User: Which surface of the target does this antibody Fv cover? The target is a bacterial RNA-binding S4 domain-containing protein.

Target sequence: MESTRVDRWLWAVRLTKTRSDAAAACKGGHVRVNDRPAKAATSVSPGDEVRARVGDKTKVVEVVRVIQKRVGAADAATCFIDRTPAPPPEAAIPVARRDRGAGRPTKRERRVLDKFRTGQL

Starting Fv: VH: QVQLVQSGAEVKKPGSSVKVSCKASGYTFTDYSIHWVRQAPGQGLEWMGEIDLKADYIDYNQRFKGRVTITADESTSTAYMELSSLRSEDTAVYYCARADNYERQVFDIWGQGTLVTVSS VL: DIVMTQTPLSLSVTPGQPASISCRSSQSLTLIDGPSRVHWYLQKPGQSPQLLIYEASKRFSGVPDRFSGSGSGTDFTLKISRVEAEDVGVYYCMQNLYNPETFGQGTKLEIK

A model of the two together, with the target as the first chain:
Amino acid sequence: MESTRVDRWLWAVRLTKTRSDAAAACKGGHVRVNDRPAKAATSVSPGDEVRARVGDKTKVVEVVRVIQKRVGAADAATCFIDRTPAPPPEAAIPVARRDRGAGRPTKRERRVLDKFRTGQL
Amino acid sequence: QVQLVQSGAEVKKPGSSVKVSCKASGYTFTDYSIHWVRQAPGQGLEWMGEIDLKADYIDYNQRFKGRVTITADESTSTAYMELSSLRSEDTAVYYCARADNYERQVFDIWGQGTLVTVSS
Amino acid sequence: DIVMTQTPLSLSVTPGQPASISCRSSQSLTLIDGPSRVHWYLQKPGQSPQLLIYEASKRFSGVPDRFSGSGSGTDFTLKISRVEAEDVGVYYCMQNLYNPETFGQGTKLEIK
Repeated sequence: MESTRVDRWLWAVRLTKTRSDAAAACKGGHVRVNDRPAKAATSVSPGDEVRARVGDKTKVVEVVRVIQKRVGAADAATCFIDRTPAPPPEAAIPVARRDRGAGRPTKRERRVLDKFRTGQL
Repeated sequence: QVQLVQSGAEVKKPGSSVKVSCKASGYTFTDYSIHWVRQAPGQGLEWMGEIDLKADYIDYNQRFKGRVTITADESTSTAYMELSSLRSEDTAVYYCARADNYERQVFDIWGQGTLVTVSS
Repeated sequence: DIVMTQTPLSLSVTPGQPASISCRSSQSLTLIDGPSRVHWYLQKPGQSPQLLIYEASKRFSGVPDRFSGSGSGTDFTLKISRVEAEDVGVYYCMQNLYNPETFGQGTKLEIK
């Protein structure tokens, strides 16, 4: 019953700064709803899980209230439950390597690609 | 100076389509969304949908999804609403209205309205 | 959809007298921090709607100070402290917090 577009919702609850950022995250394949890739127009309803990567940060949230207009931070916080996992400990300490070929992804870039390939956002 | 000017009245037969234009002037077109609201004779206001070019998205009231298409042409600062499979119940005045893309998002400027009459 | 219910549906007011229009939403529109997303429009005879009050209580530019708005939760009110002839028309409340945006059914104000 209560639903709206995931791109609108992400902006409304301040998980993105602008509507454009939310739409771009969807187009870039950085948003999943209930563990399935989401388009900007994918519907969200209470109880849905949204995984979104905006910039360097990934958020995993459960939808509580489905508002469509941007609210202040206190109200935004009532609209979802933050379930973002803590980062893995080893992510903070790069391992020295003897050789990195030209054009190879960095450790950070590889993590993003590996998460994408395994269905993680 | 800020205004929205809509296309003229239309008379249509059931089953056909209508496309209403809304030309904006006096402001930066992409800084605001354009919304469409209709009003059947003697009735209240009904929100139909919106387009936001900066955010690259369009949304529709579910009651009209499948029959309404909202578009815009940035180069001419013009928004369009096309309603297909017209029925007599679609006889109404159709308004465009702008809303800013920020927190408030209220309709501060309205077009003059376009009467669409659907009759056999 | 959020239903916005206006009462009364029609008012007949002697010039100079106050008027009050109620708008009730089917769900709470209460916000912890920030204004309610409830807005009021006036449609004068033969004209397009015009914005009067936004965010429950804020007057839009050029709106006379005899118009005021208030409310929270499910109950919102538009007041006109002294009705004038130019206030004739239909008043609509509207919410845009929830999808779809919805209007009240309107309150027609006439001069007695």

Model: It covers a largely basic surface of helices and loops. The heavy chain (HC) lies mainly over target Arg5, Arg8 and Arg19, and the light chain (LC) follows the stretch from Arg65 to Asp75. Every structure and effect described here is computed, not measured. Binder residues carry HC or LC, unlabelled residues are the target's, and numbering is sequential along each chain, not by an antibody scheme. Each mutant is compared with the parent sequence, meaning the best design so far.

User: HC Ala55, in CDR-H2, rests against Arg19. What would you expect asparagine in its place to do to binding, if anything?

Model: Probably nothing, as the two rank about equally. Asparagine also rests against Arg19, and its amide seems to add little. The parent sequence keeps alanine.

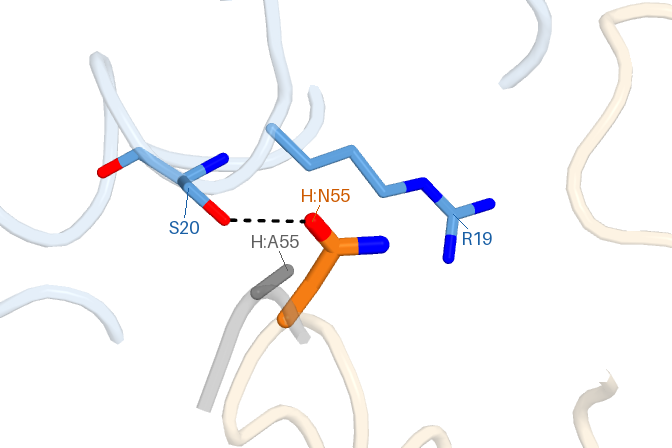
Asparagine in place of HC Ala55 with Arg19 and Ser20, showing the old side chain in gray, the new one in orange and target residues in blue. The close-ups each come from a single predicted structure, whose polar contacts are dashed; a bond that most other predictions lack is treated as absent in the text.

User: LC Asp33, in CDR-L1, touches Ala74 and makes a backbone hydrogen bond to Asp75. Would serine in its place be preferred over the parent sequence?

Model: Yes, it is predicted to bind better. Serine keeps the backbone bond and gives up the Ala74 contact. The likely benefit is the removal of a negative charge beside Asp75. This edit is carried forward.

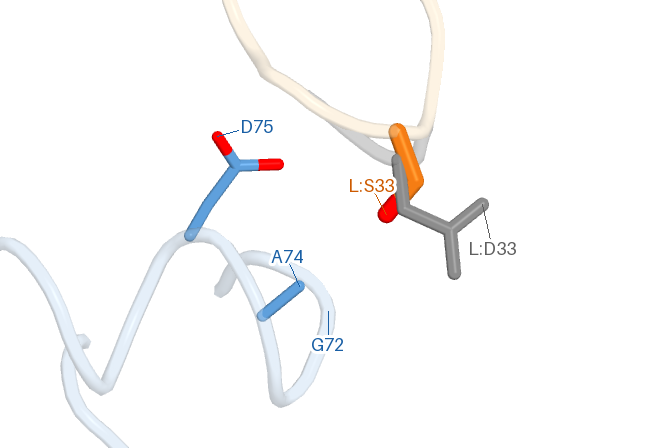
Serine in place of LC Asp33, with Gly72, Ala74 and Asp75.

User: HC Lys54, in CDR-H2, has a backbone hydrogen bond to Ser20. How is binding affected by isoleucine in its place?

Model: Very negatively, in the prediction, and the Fv can no longer be placed reliably. A branched, hydrophobic side chain may suit this loop poorly, but the backbone contact alone does not explain so large a drop. Lysine stays.

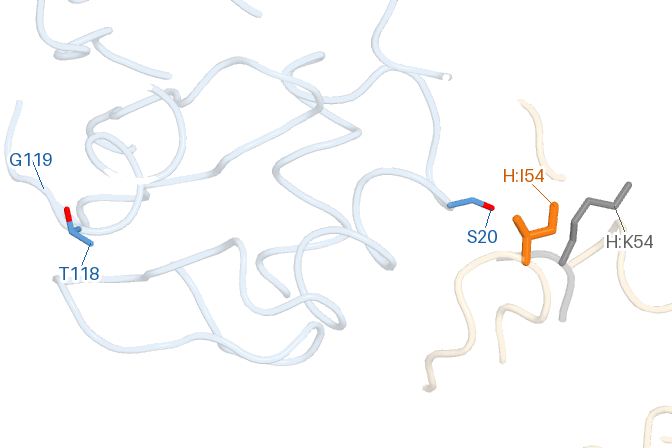
Isoleucine in place of HC Lys54, with Ser20, Thr118 and Gly119.

User: LC Arg37, in CDR-L1, hydrogen-bonds to the backbone of Arg70. Might a mutant with aspartate in its place bind more poorly?

Model: No; it is expected to bind better. Aspartate lies against Lys69 and forms a salt bridge with it, and LC Glu55 gains a bridge to the same lysine. LC Glu101 trades its Lys69 bridge for a hydrogen bond to Gln68, while HC Gln105 and LC Asn96 lose their packing against Lys69. An acid probably complements this basic loop better than another positive charge does. The edit joins the parent sequence.

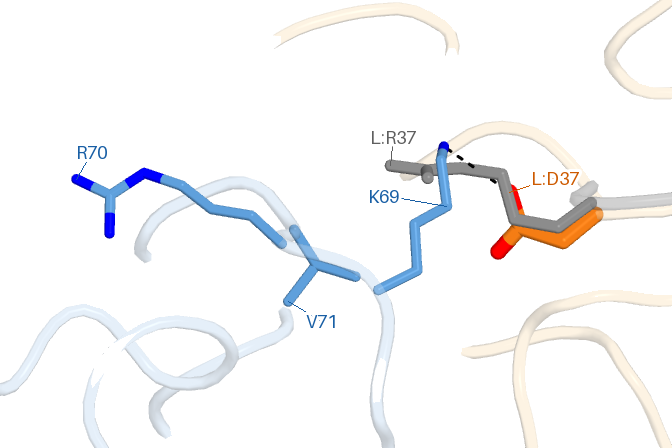
Aspartate in place of LC Arg37, with Lys69, Arg70 and Val71.

User: Suppose glycine is introduced in place of HC Asp59, a CDR-H2 residue that sits against Arg5. What happens to binding?

Model: It probably weakens a great deal. Glycine makes no lasting target contact, and HC Tyr57 loses touch with Asp7, although HC Glu103 gains a backbone hydrogen bond to Lys69. Removing an acid from beside an arginine is the likely cost, so the edit is dropped.

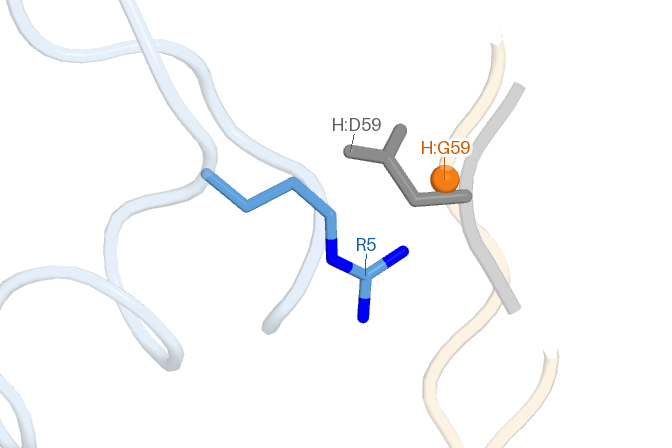
Glycine in place of HC Asp59, with Arg5.

User: LC Leu31, in CDR-L1, nestles against Arg65, Val71 and Asp75. Predict the direction in which proline in its place shifts affinity.

Model: Downward; predicted affinity drops sharply, and no dependable binding arrangement emerges. Proline lacks leucine's reach and restricts the backbone, so it may spoil both the packing and the loop's shape. Leucine remains.

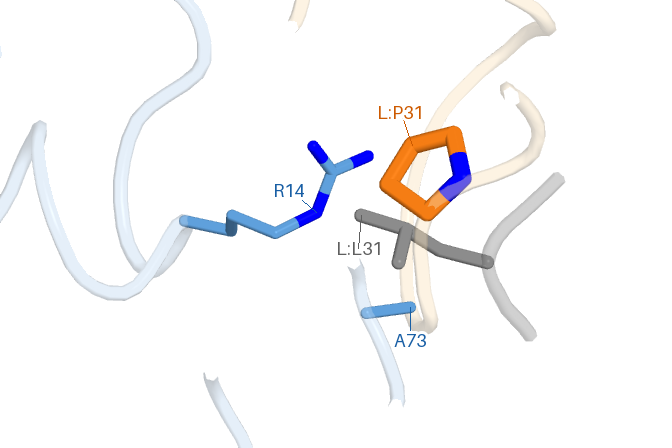
Proline in place of LC Leu31, with Arg14 and Ala73, the old binder laid onto the new pose.

User: LC Asn96, in CDR-L3, makes a backbone hydrogen bond to Gln68. What do you expect aspartate in its place to do to binding strength?

Model: Probably weaken it greatly. Aspartate keeps that bond and gains packing and a salt bridge with Lys69, which HC Gln105 also touches again, but LC Glu55 loses its bridge. These contacts do not explain the size of the loss. Perhaps another carboxylate only crowds the acids already around Lys69. Asparagine is retained.

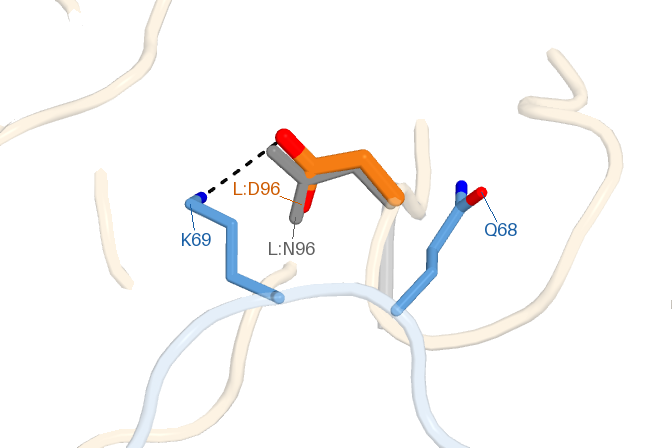
Aspartate in place of LC Asn96, with Gln68 and Lys69.

User: LC Asn99, also in CDR-L3, only grazes Ser3, Thr4 and Gln68. Would threonine in its place be preferred?

Model: No, the parent sequence is predicted to bind better and stays as it is. Threonine sits more firmly against Thr4 and Gln68, so the contacts offer no clear reason for the decline.

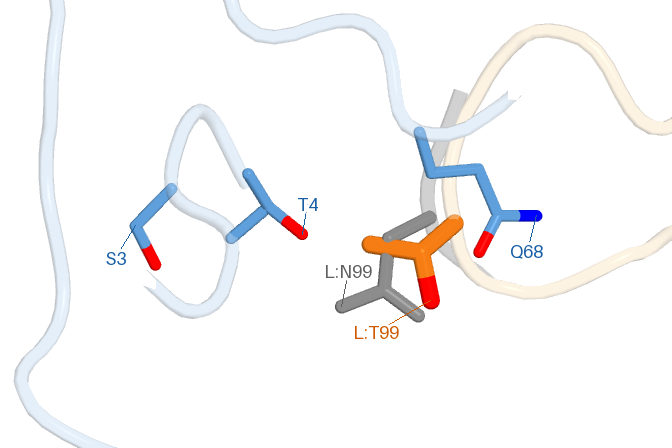
Threonine in place of LC Asn99, with Ser3, Thr4 and Gln68.

User: Its neighbour LC Tyr98 lies against Glu2, Val66 and Ile67, with a backbone hydrogen bond to Gln68. How is binding affected by histidine in place of LC Tyr98?

Model: Negatively, as modelled. Histidine hydrogen-bonds to the backbone of Val66, and HC Glu103 gains a backbone bond to Lys69, but tyrosine's packing and its Gln68 bond are gone. The smaller, more polar ring probably covers this patch less well. The edit is set aside.

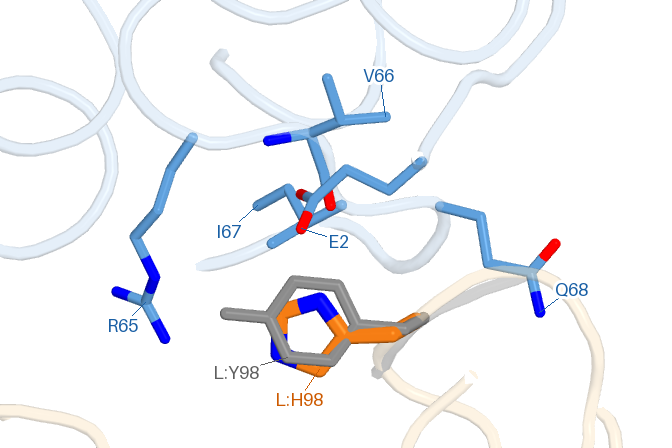
Histidine in place of LC Tyr98, with Glu2 and Arg65 through Gln68.

User: Might leucine in place of that same LC Tyr98 be expected to give poorer binding?

Model: Yes, much poorer binding is expected. Leucine keeps the Ile67 contact and the Gln68 backbone bond but misses Glu2 and Val66. LC Glu101 also loses its bond to Gln68. A new salt bridge from HC Glu103 to Arg14 and a backbone bond from LC Ser28 to Arg65 do not make up the difference. Both replacements suggest that tyrosine's broad ring matters, and it stays.

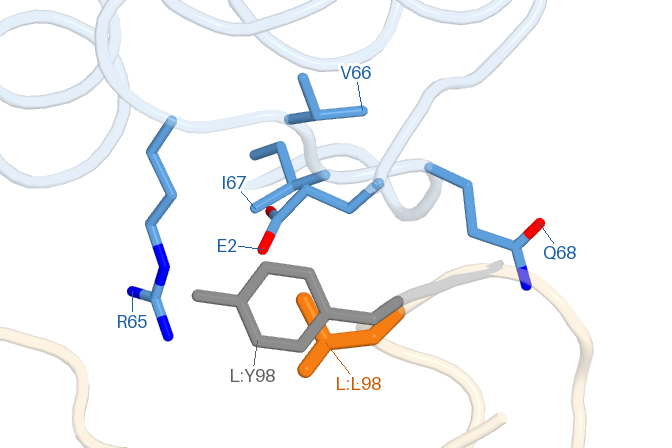
Leucine in place of LC Tyr98, with Glu2 and Arg65 through Gln68.

User: HC Tyr57, in CDR-H2, contacts Arg5, Asp7, Arg8 and Arg19, and hydrogen-bonds to Arg8. Suppose histidine is put in its place. What happens to binding?

Model: It probably weakens. Histidine still lies against those arginines, and hydrogen-bonds to Asp7 and Arg19 instead of Arg8. HC Glu103 gains a backbone bond to Lys69. The new bonds may not repay the cost of shielding a polar ring from water. The parent sequence is unchanged.

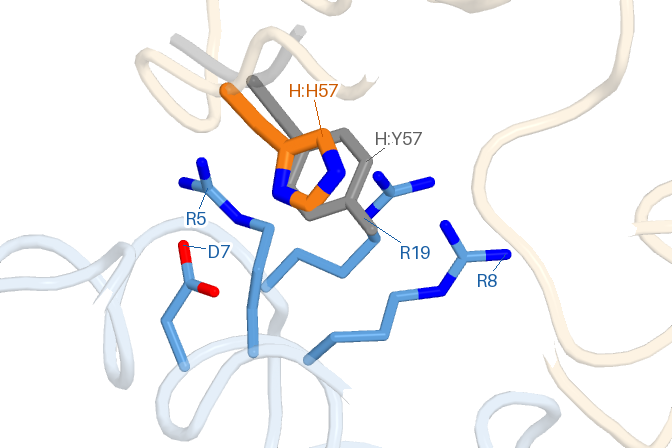
Histidine in place of HC Tyr57, with Arg5, Asp7, Arg8 and Arg19.

User: Predict how affinity shifts with tryptophan in place of HC Asp59, the acid against Arg5.

Model: Downward; it likely drops a long way, and the Fv's position on the target becomes uncertain. Tryptophan may be too bulky, but since glycine also fares badly, the lost carboxylate is a plausible shared cause. Aspartate stays.

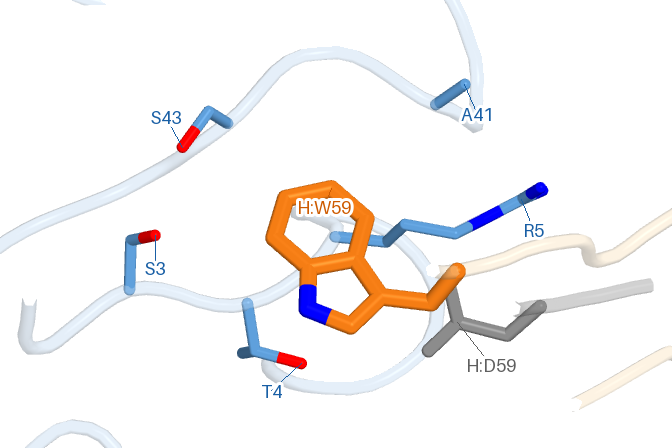
Tryptophan in place of HC Asp59, with Ser3, Thr4, Arg5, Ala41 and Ser43.

User: What would you expect from methionine in place of HC Tyr57, whose ring sits among Arg5, Asp7, Arg8 and Arg19?

Model: Probably much stronger binding. Methionine fits against Asp7, Arg8 and Arg19, without the Arg5 contact or tyrosine's hydrogen bond. HC Asp59 gains a salt bridge with Arg8, and HC Asn101 now touches Arg19. A flexible, nonpolar chain may follow the arginine stems better than either ring, leaving room for nearby charges to pair. This mutant becomes the parent sequence.

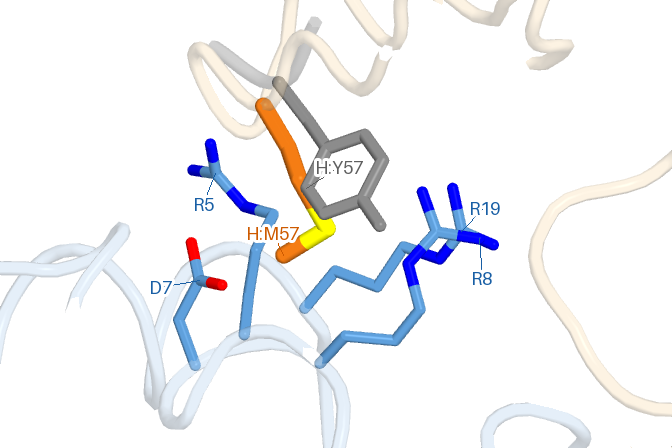
Methionine in place of HC Tyr57, with Arg5, Asp7, Arg8 and Arg19.

User: LC Leu97, in CDR-L3, leans on Ile67, and its backbone hydrogen-bonds with that of Gln68. Would asparagine in its place be preferred?

Model: No, the parent sequence is predicted to bind far better, and the mutant yields no trustworthy complex. Hydrophobic contact with Ile67 may be what steadies the backbone pairing. Leucine is kept.

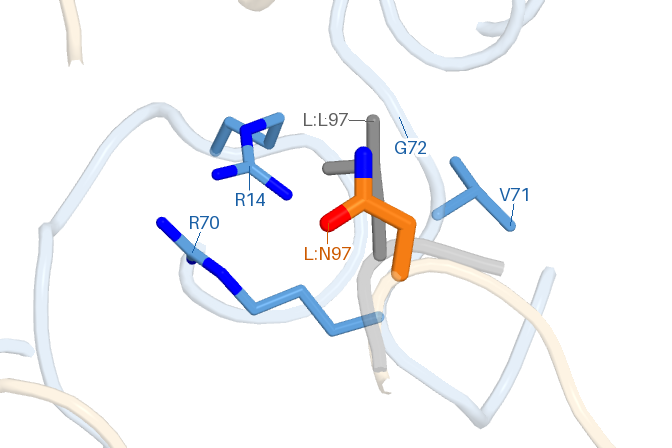
Asparagine in place of LC Leu97, with Arg14, Arg70, Val71 and Gly72, the old binder laid onto the new pose.

User: Which design is best overall?

Model: It has serine in place of LC Asp33, aspartate in place of LC Arg37 and methionine in place of HC Tyr57. It is predicted to bind far better than the start, with a confidently modelled interface.

Final Fv: VH: QVQLVQSGAEVKKPGSSVKVSCKASGYTFTDYSIHWVRQAPGQGLEWMGEIDLKADMIDYNQRFKGRVTITADESTSTAYMELSSLRSEDTAVYYCARADNYERQVFDIWGQGTLVTVSS VL: DIVMTQTPLSLSVTPGQPASISCRSSQSLTLISGPSDVHWYLQKPGQSPQLLIYEASKRFSGVPDRFSGSGSGTDFTLKISRVEAEDVGVYYCMQNLYNPETFGQGTKLEIK

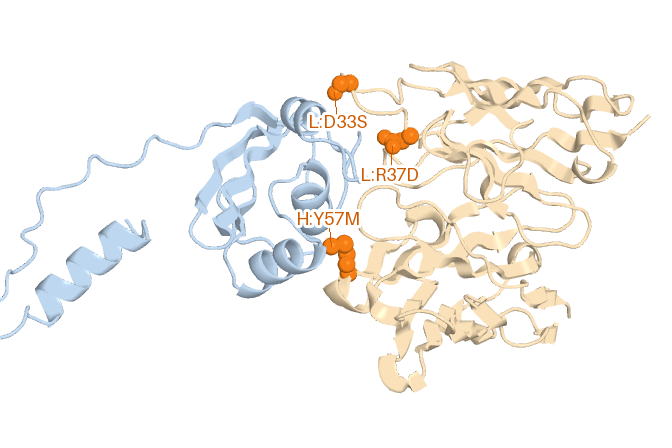
The whole final complex, with the target in pale blue, the binder in pale orange and side chains that differ from the start as orange spheres.

User: What does this target want from a binder?

Model: The predictions favor acids facing its basic residues. In CDR-H2, HC Glu50, HC Asp52 and HC Asp59 engage the Arg8 and Arg19 patch around a flexible, nonpolar HC Met57, while HC Asp56 pairs with Lys27. LC Asp37 and LC Glu55 hold Lys69.

They also favor hydrophobic packing from the light chain: LC Leu31 by Val71, LC Leu97 on Ile67, and the large ring of LC Tyr98 along Arg65 to Ile67, supported by CDR-L3 backbone bonds to Gln68. Beside acidic Asp75, small, neutral LC Ser33 is preferred.

They disfavor like charges facing Asp75 or Lys69, an extra acid in place of LC Asn96, proline in place of LC Leu31, and histidine at either HC 57 or LC 98. HC Lys54 and LC Asn99 are better left alone on this evidence, despite their modest contacts. An added salt bridge or hydrogen bond does not by itself mean better predicted binding.